Target, a helix-turn-helix DNA binding domain protein: MGTMSEQFGRLIRRAQGLLERAESERMIGYTLSARQTAEQARLFASSASERQSVAQLIAACGTVAYAIHTSARDCESVRTSVRAGNGPK

Starting minibinder: DITIDLEVKLEPFEEDGEEKTALLLMMDKANEKEMEAFFEVAKKIAELLGAKVEELTPYKEGNFTYYEADNFIIIKDKDGNVSFFIKLN

Backbone model:
Amino acid sequence: MGTMSEQFGRLIRRAQGLLERAESERMIGYTLSARQTAEQARLFASSASERQSVAQLIAACGTVAYAIHTSARDCESVRTSVRAGNGPK
Amino acid sequence: DITIDLEVKLEPFEEDGEEKTALLLMMDKANEKEMEAFFEVAKKIAELLGAKVEELTPYKEGNFTYYEADNFIIIKDKDGNVSFFIKLN
């Protein structure tokens, strides 16, 4: 009880829940929350299978973030144009 | 100077079990010059919010590259889509 395997499972389920929330509510910030939680779970990974599960989850966080980013036009946001430069060409 | 078009919004995220607020900037299909300008804008915002902005070491996972610092992260994909998140609190 309270083993590395139990802590790993708890953190993975939490990260998955955060990622599901990010996807359903279209909030990229929650993909970062999920990624952070998955990185915490990596500290408790004790097998190749568990380490692969973390890597897959982190990759999924990026996939969800990309999907939200490409469809963000429907969100309540402000579009603006910014002049920026590093000097003359 | 170049002009870049940005989508700006406030987004919730979770850190250590607490819901917090971040400023999100997004840009689609940035070319090399637009990407450099995006990073310049992101660094200036981070400095204004009190972050020390040093050289950012990319971390790659899946199809994404992450640039992470104390209070912000930039996510970039292969197609030039880029997001900047910075904690406001």
């Amino acid at each position: 009880m309270g083993t590395m395997s139990e802590q790993f499972g708890r953190l993975i389920r939490r990260a998955q829940g955060l990622l599901e929330r990010a996807e359903s509510e279209r909030m990229i910030g929650y993909t970062l929350s999920a990624r952070q939680t998955a990185e915490q779970a990596r500290l408790f990974a004790s097998s190749a299978s568990e380490r692969q599960s973390v890597a897959q989850l982190i990759a999924a966080c990026g996939t969800v973030a990309y999907a939200i980013h490409t469809s963000a036009r429907d969100c309540e946001s402000v579009r603006t144009s910014v002049r920026a430069g590093n000097g003359p060409k | 100077d170049i002009t870049i078009d940005l989508e700006v919004k406030l987004e919730p995220f979770e850190e250590d079990g607490e819901e917090k607020t971040a400023l999100l900037l997004m840009m689609d299909k940035a070319n090399e010059k637009e990407m450099e300008a995006f990073f310049e804008v992101a660094k200036k915002i981070a400095e204004l919010l009190g972050a020390k902005v040093e050289e950012l070491t990319p971390y790659k996972e899946g199809n994404f590259t992450y640039y992470e610092a104390d209070n912000f992260i930039i996510i970039k994909d292969k197609d030039g889509n880029v997001s900047f998140f910075i904690k406001l609190n």

All structures and effects on binding were computed rather than measured.

## Variant 1

Binder Glu11 to Tyr was combined with Met27 to Ser; predicted target binding was diminished relative to the starting design, the initial reference. In the first strand, Glu11 had rested against target Met27 and hydrogen-bonded to the backbone of target Ile28 and Gly29. Binder Met27, in the second strand, had bonded through its backbone to target His69. No reliable complex was obtained, and the effects of the replacements could not be separated.

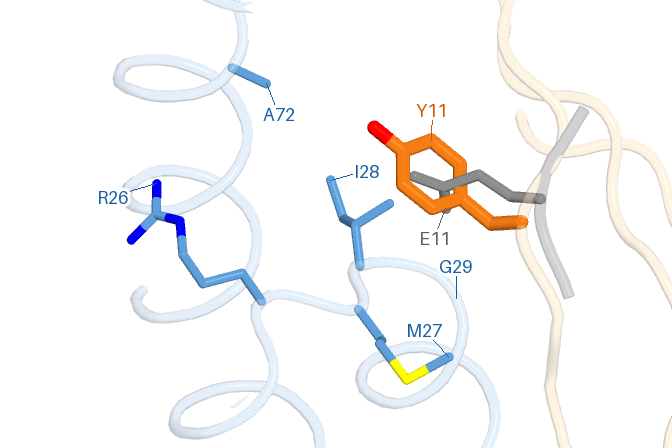
Binder Glu11 to Tyr, with the old side chain gray, the new one orange, and target residues including Met27, Ile28 and Gly29 blue. In every panel, a dashed line is a polar contact in that particular model; a bond that most other predictions lack is treated as absent in the text.

## Variant 2

With Glu11 to Lys, the modelled association deteriorated, and the binding orientation was uncertain. Lysine cannot accept hydrogen bonds from backbone amides as a carboxylate does, which may have undone the attachment at target Ile28 and Gly29.

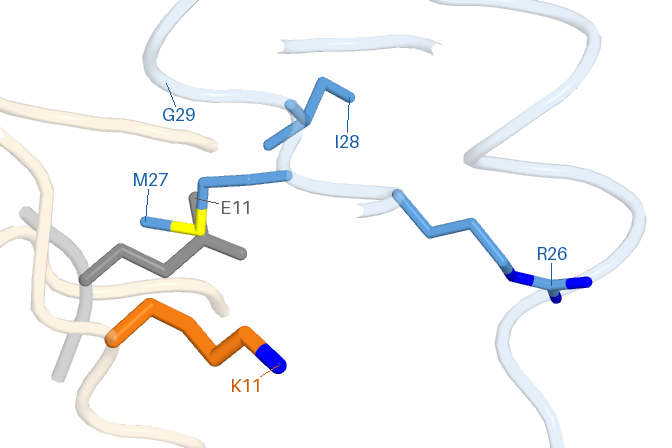
Binder Glu11 to Lys beside target Arg26, Met27, Ile28 and Gly29.

## Variant 3

Ile4 to His left the predicted hold on the target about as it was, and the reference was retained. This loop residue gave up its packing and backbone hydrogen bonding with target Val82. The binder shifted, losing the salt bridge from its Asp1 to target Arg83 but bringing its Tyr59 against target Arg35 and its Tyr66 against target Leu32. Gains and losses may have cancelled.

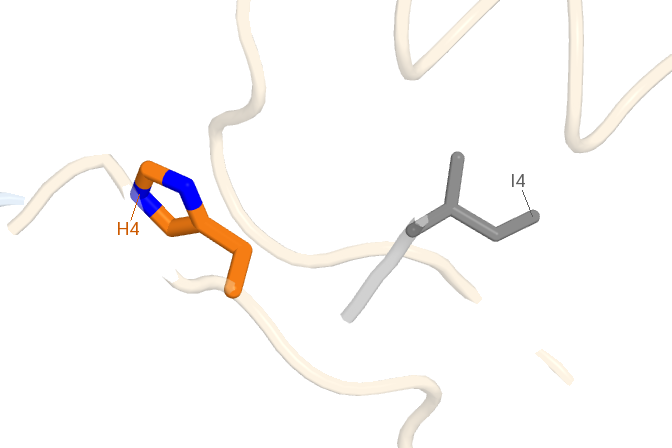
Binder Ile4 to His, with the old binder superimposed on the new pose and no target residue near enough to be shown.

## Variant 4

Predicted binding improved with Lys87 to Leu, and this variant became the reference. The lysine, in the sixth strand, had made no persistent target contact, whereas leucine settled against target Leu32, plausibly a favorable hydrophobic pairing. The binder also moved, bringing its Phe13 against target Met27 and Tyr30. Binder Glu14 lost its salt bridge to target Arg14 and switched its backbone hydrogen bond from target Ser33 to Tyr30.

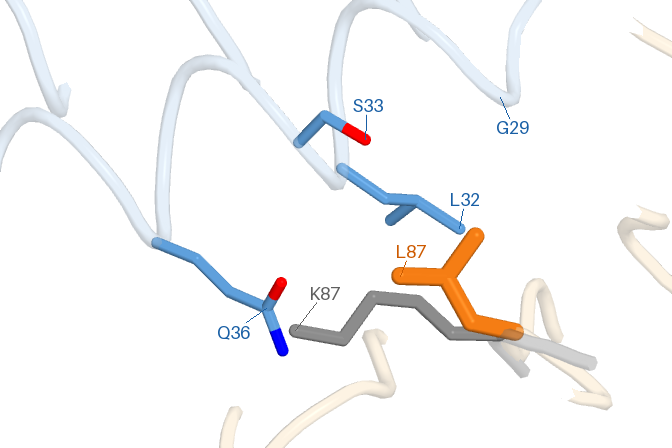
Binder Lys87 to Leu near target Leu32, Ser33 and Gln36, with the old binder superimposed on the new pose.

## Variant 5

Phe13 to Tyr rendered the binder less potent in predicted binding. The ring, in the first strand, still lay against target Met27, Gly29 and Tyr30, and new hydrogen bonds reached target Ser33 and the Gly29 backbone. Elsewhere, binder Glu7 lost a salt bridge to target Arg73. The added bonds may not have repaid that loss and the cost of removing water from the hydroxyl.

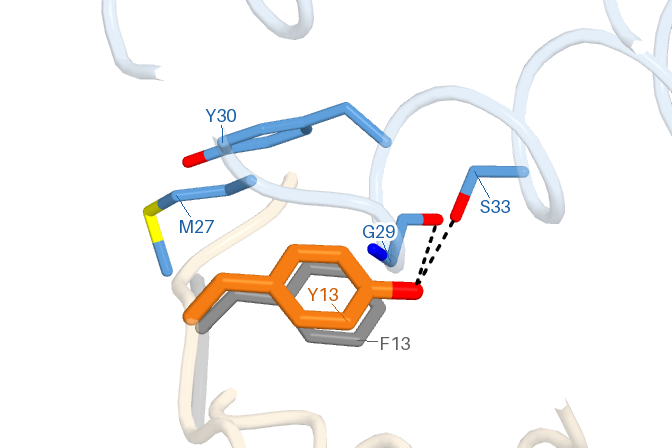
Binder Phe13 to Tyr among target Met27, Gly29, Tyr30 and Ser33.

## Variant 6

The variant combining Glu11 to Asp with Val41 to Leu was predicted to bind less strongly. Asp11 only grazed target Ile28 and lacked the glutamate's hydrogen bonds, suggesting that the shorter side chain could not reach. In the binder helix, Leu41 lost the valine's contact with target Val82, and binder Ile2 also left target Ala84. Either replacement could have been responsible.

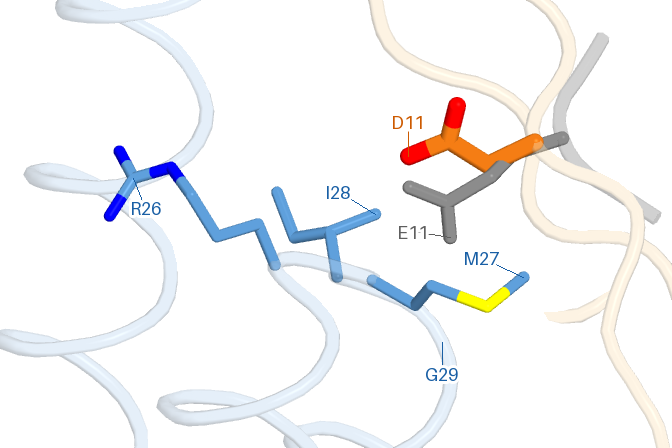
Binder Glu11 to Asp near target Met27, Ile28 and Gly29.

## Variant 7

Glu15 to Lys was introduced; computed target binding was diminished. In the reference, this first-strand glutamate formed a salt bridge with target Arg14, touched Leu18 and hydrogen-bonded to Ser33. The variant could not be placed reliably, but repulsion between lysine and the target arginine was a plausible cause.

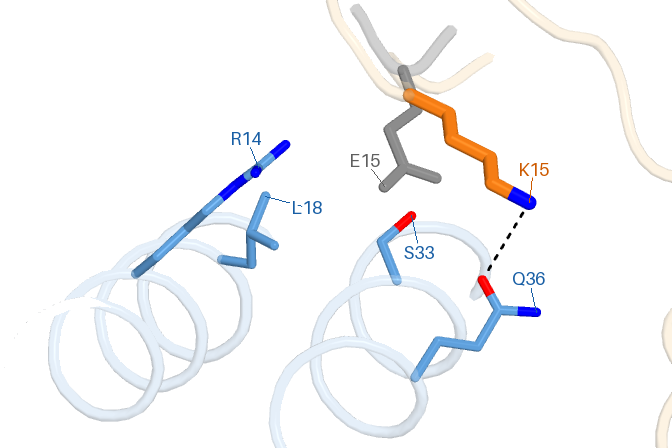
Binder Glu15 to Lys with target Arg14, Leu18, Ser33 and Gln36.

## Variant 8

With Glu11 to Lys, now in the Leu87 background, the predicted association deteriorated sharply. Again no well-defined complex emerged. The reference glutamate touched target Met27 and Ile28 and bonded to the Ile28 and Gly29 backbone, an attachment for which binder Leu87 apparently could not compensate.

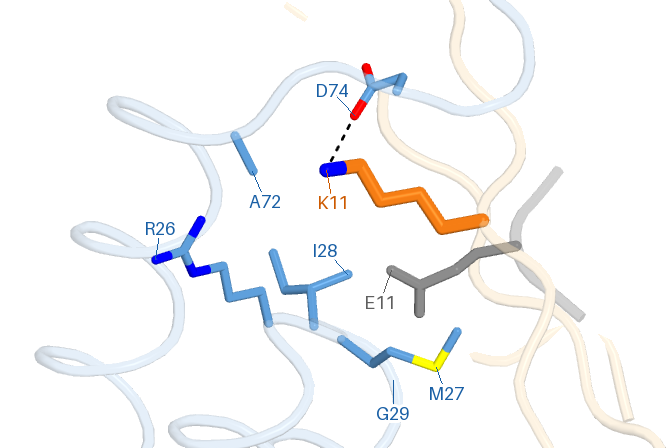
Binder Glu11 to Lys near target Met27, Ile28, Gly29, Ala72 and Asp74.

## Variant 9

Met26 to Ser together with Tyr59 to Arg left the modelled hold on the target much tighter, and both entered the reference. In the second strand, Met26 had leaned on target His69, while the smaller serine only brushed His69 and Arg73. In the third strand, Arg59 reached target Ala59, where the tyrosine had lacked a stable contact. Binder Ile2 lost its contact with target Ala84. These modest changes did not explain so large a gain, and neither replacement was tested alone.

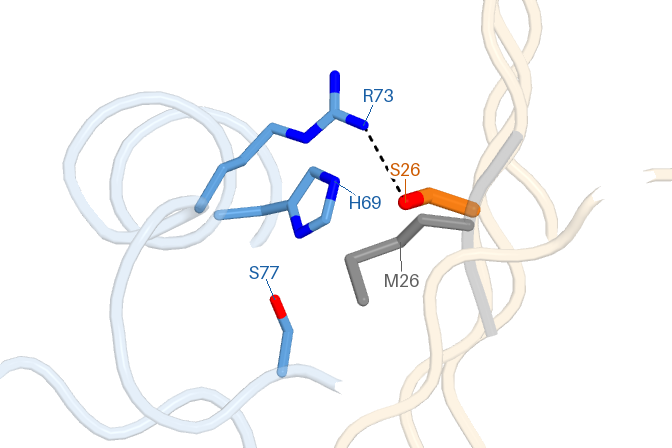
Binder Met26 to Ser beside target His69, Arg73 and Ser77.

## Variant 10

Computed binding improved with Phe64 to Leu, which was carried into the reference. Both side chains lay against target Tyr66 from the binder's fourth strand. The smaller leucine may have fitted the ring more comfortably, although the unchanged contacts offered no explanation.

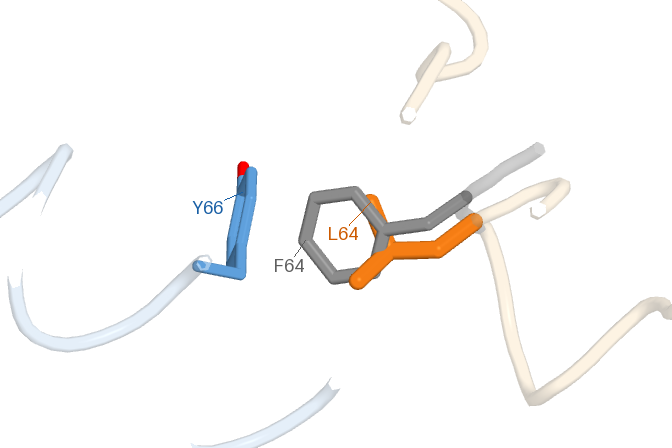
Binder Phe64 to Leu against target Tyr66.

## Variant 11

Glu11 to Trp rendered the binder far less potent in modelled binding. Tryptophan retained contact with target Met27 and Ile28 and extended to Ile68 and Ala72, but the hydrogen bonds to the target backbone disappeared. Binder Glu7 gained a salt bridge to target Arg79, and binder Leu24 met target His69. The added contacts apparently could not substitute for the carboxylate's bonds.

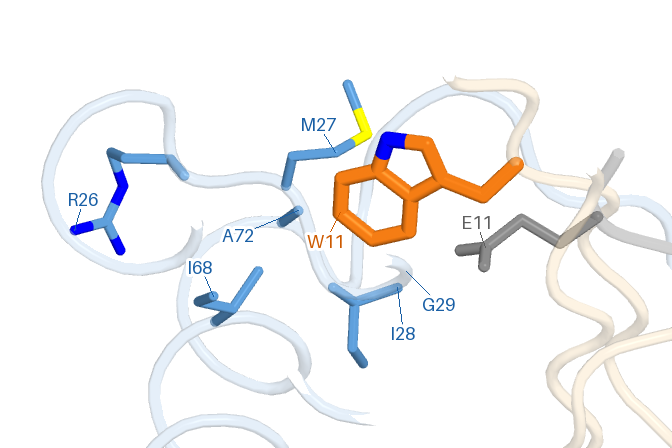
Binder Glu11 to Trp among target Met27, Ile28, Gly29, Ile68 and Ala72.

## Variant 12

The Glu15 to Trp variant was predicted to bind much less strongly. The indole lay against target Ser33 and Gln36, giving up the Arg14 salt bridge, the Leu18 contact and the Ser33 hydrogen bond. The binder shifted, and its Glu11, Phe13 and Glu14 also lost interactions, despite gains elsewhere along that strand. Together with the lysine result, this suggested a need for an acidic residue opposite target Arg14.

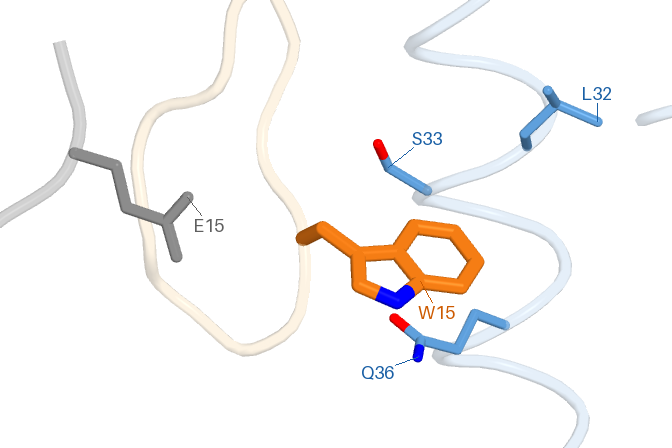
Binder Glu15 to Trp near target Leu32, Ser33 and Gln36, with the old binder superimposed on the new pose.

## Variant 13

Ile75 to Tyr was introduced; predicted target binding was diminished. This fifth-strand position touched target Tyr66 before and after, so the contacts did not account for the decline. The larger, more polar ring may have suited the space less well.

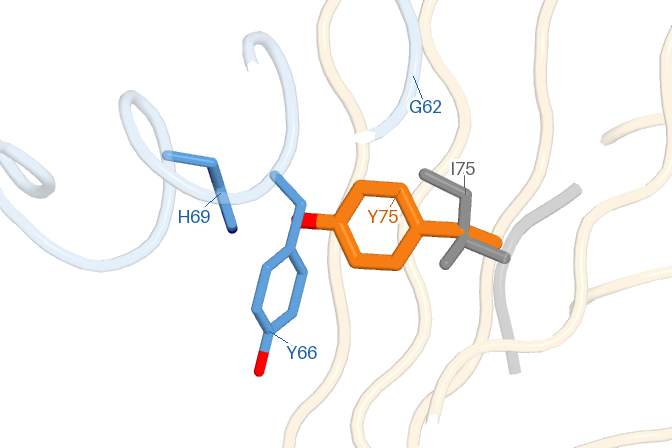
Binder Ile75 to Tyr beside target Gly62, Tyr66 and His69.

## Variant 14

With Val8 to Thr, the computed association deteriorated markedly. The first-strand valine had only skimmed target Thr80, whereas threonine contacted target Val78 and bonded to it backbone to backbone. However, the binder was repositioned, separating its Phe13 from target Met27 and breaking the salt bridge from its Glu15 to target Arg14. Those losses may have outweighed the new contacts.

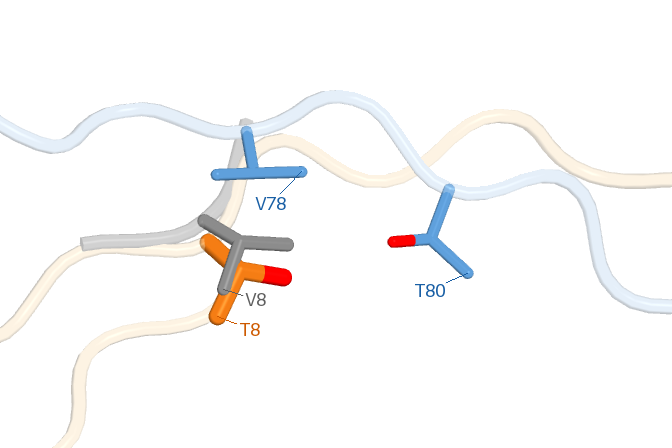
Binder Val8 to Thr near target Val78 and Thr80, with the old binder superimposed on the new pose.

## Variant 15

Ile86 to Val left the predicted hold on the target essentially unchanged and was not adopted. Both residues, in the sixth strand, made only marginal contact with target Leu32, so the missing methyl group probably mattered little.

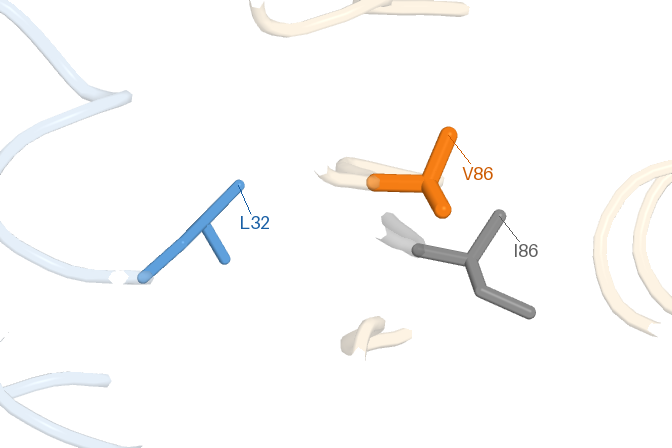
Binder Ile86 to Val near target Leu32.

## Variant 16

Modelled binding worsened greatly with Ser83 to Leu. The sixth-strand serine had hydrogen-bonded to target His69, while leucine pressed against target Tyr66 and His69. The binder shifted, and although its Glu14 gained contacts, its Glu7 lost the salt bridge to target Arg73 and its Glu11 and Phe13 left target Met27. Added bulk and the lost hydrogen bond may both have contributed.

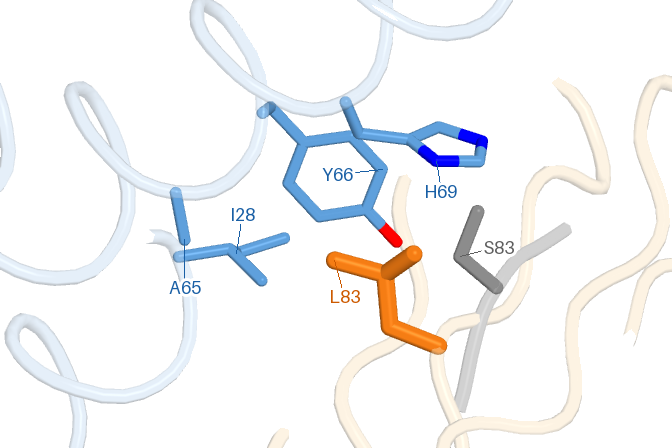
Binder Ser83 to Leu among target Ile28, Ala65, Tyr66 and His69, with the old binder superimposed on the new pose.

## Final design and target preferences

The best design was variant 10, which carried Met26 to Ser, Tyr59 to Arg, Phe64 to Leu and Lys87 to Leu. It had a confidently modelled interface and was predicted to bind far more strongly than the starting design.

Final sequence: DITIDLEVKLEPFEEDGEEKTALLLSMDKANEKEMEAFFEVAKKIAELLGAKVEELTPRKEGNLTYYEADNFIIIKDKDGNVSFFILLN

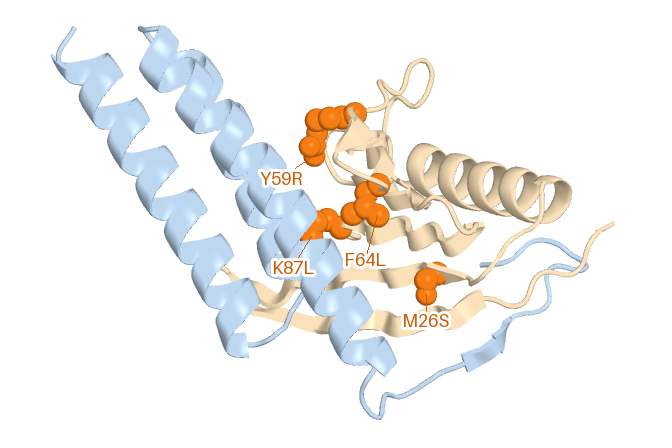
The final complex, with the target pale blue, the binder pale orange and the side chains that differ from the start shown as orange spheres.

The predictions favored a first strand with Glu11 bonded to the backbone of target Ile28 and Gly29, Phe13 lying against target Met27, Gly29 and Tyr30, and Glu15 paired with target Arg14. Other acidic residues also faced arginines, with binder Asp16 meeting target Arg14 and binder Glu7 and Asp28 meeting target Arg73, although these positions were not varied.

Across the rest of the sheet, the predictions favored aliphatic side chains, with Leu87 against target Leu32 and Leu64 and Ile75 against target Tyr66, together with a small, polar Ser83 at target His69. Binder Phe85, also never varied, covered target Ile28, Leu32, Ala65 and His69. Ser26 and Arg59 were supported only as a pair.

The predictions disfavored positive or bulky aromatic residues at binder positions 11 and 15, tyrosine at 13 or 75, threonine at 8 and leucine at 83. Extra packing was a poor trade when it displaced an existing hydrogen bond or salt bridge at positions 11, 15 or 83.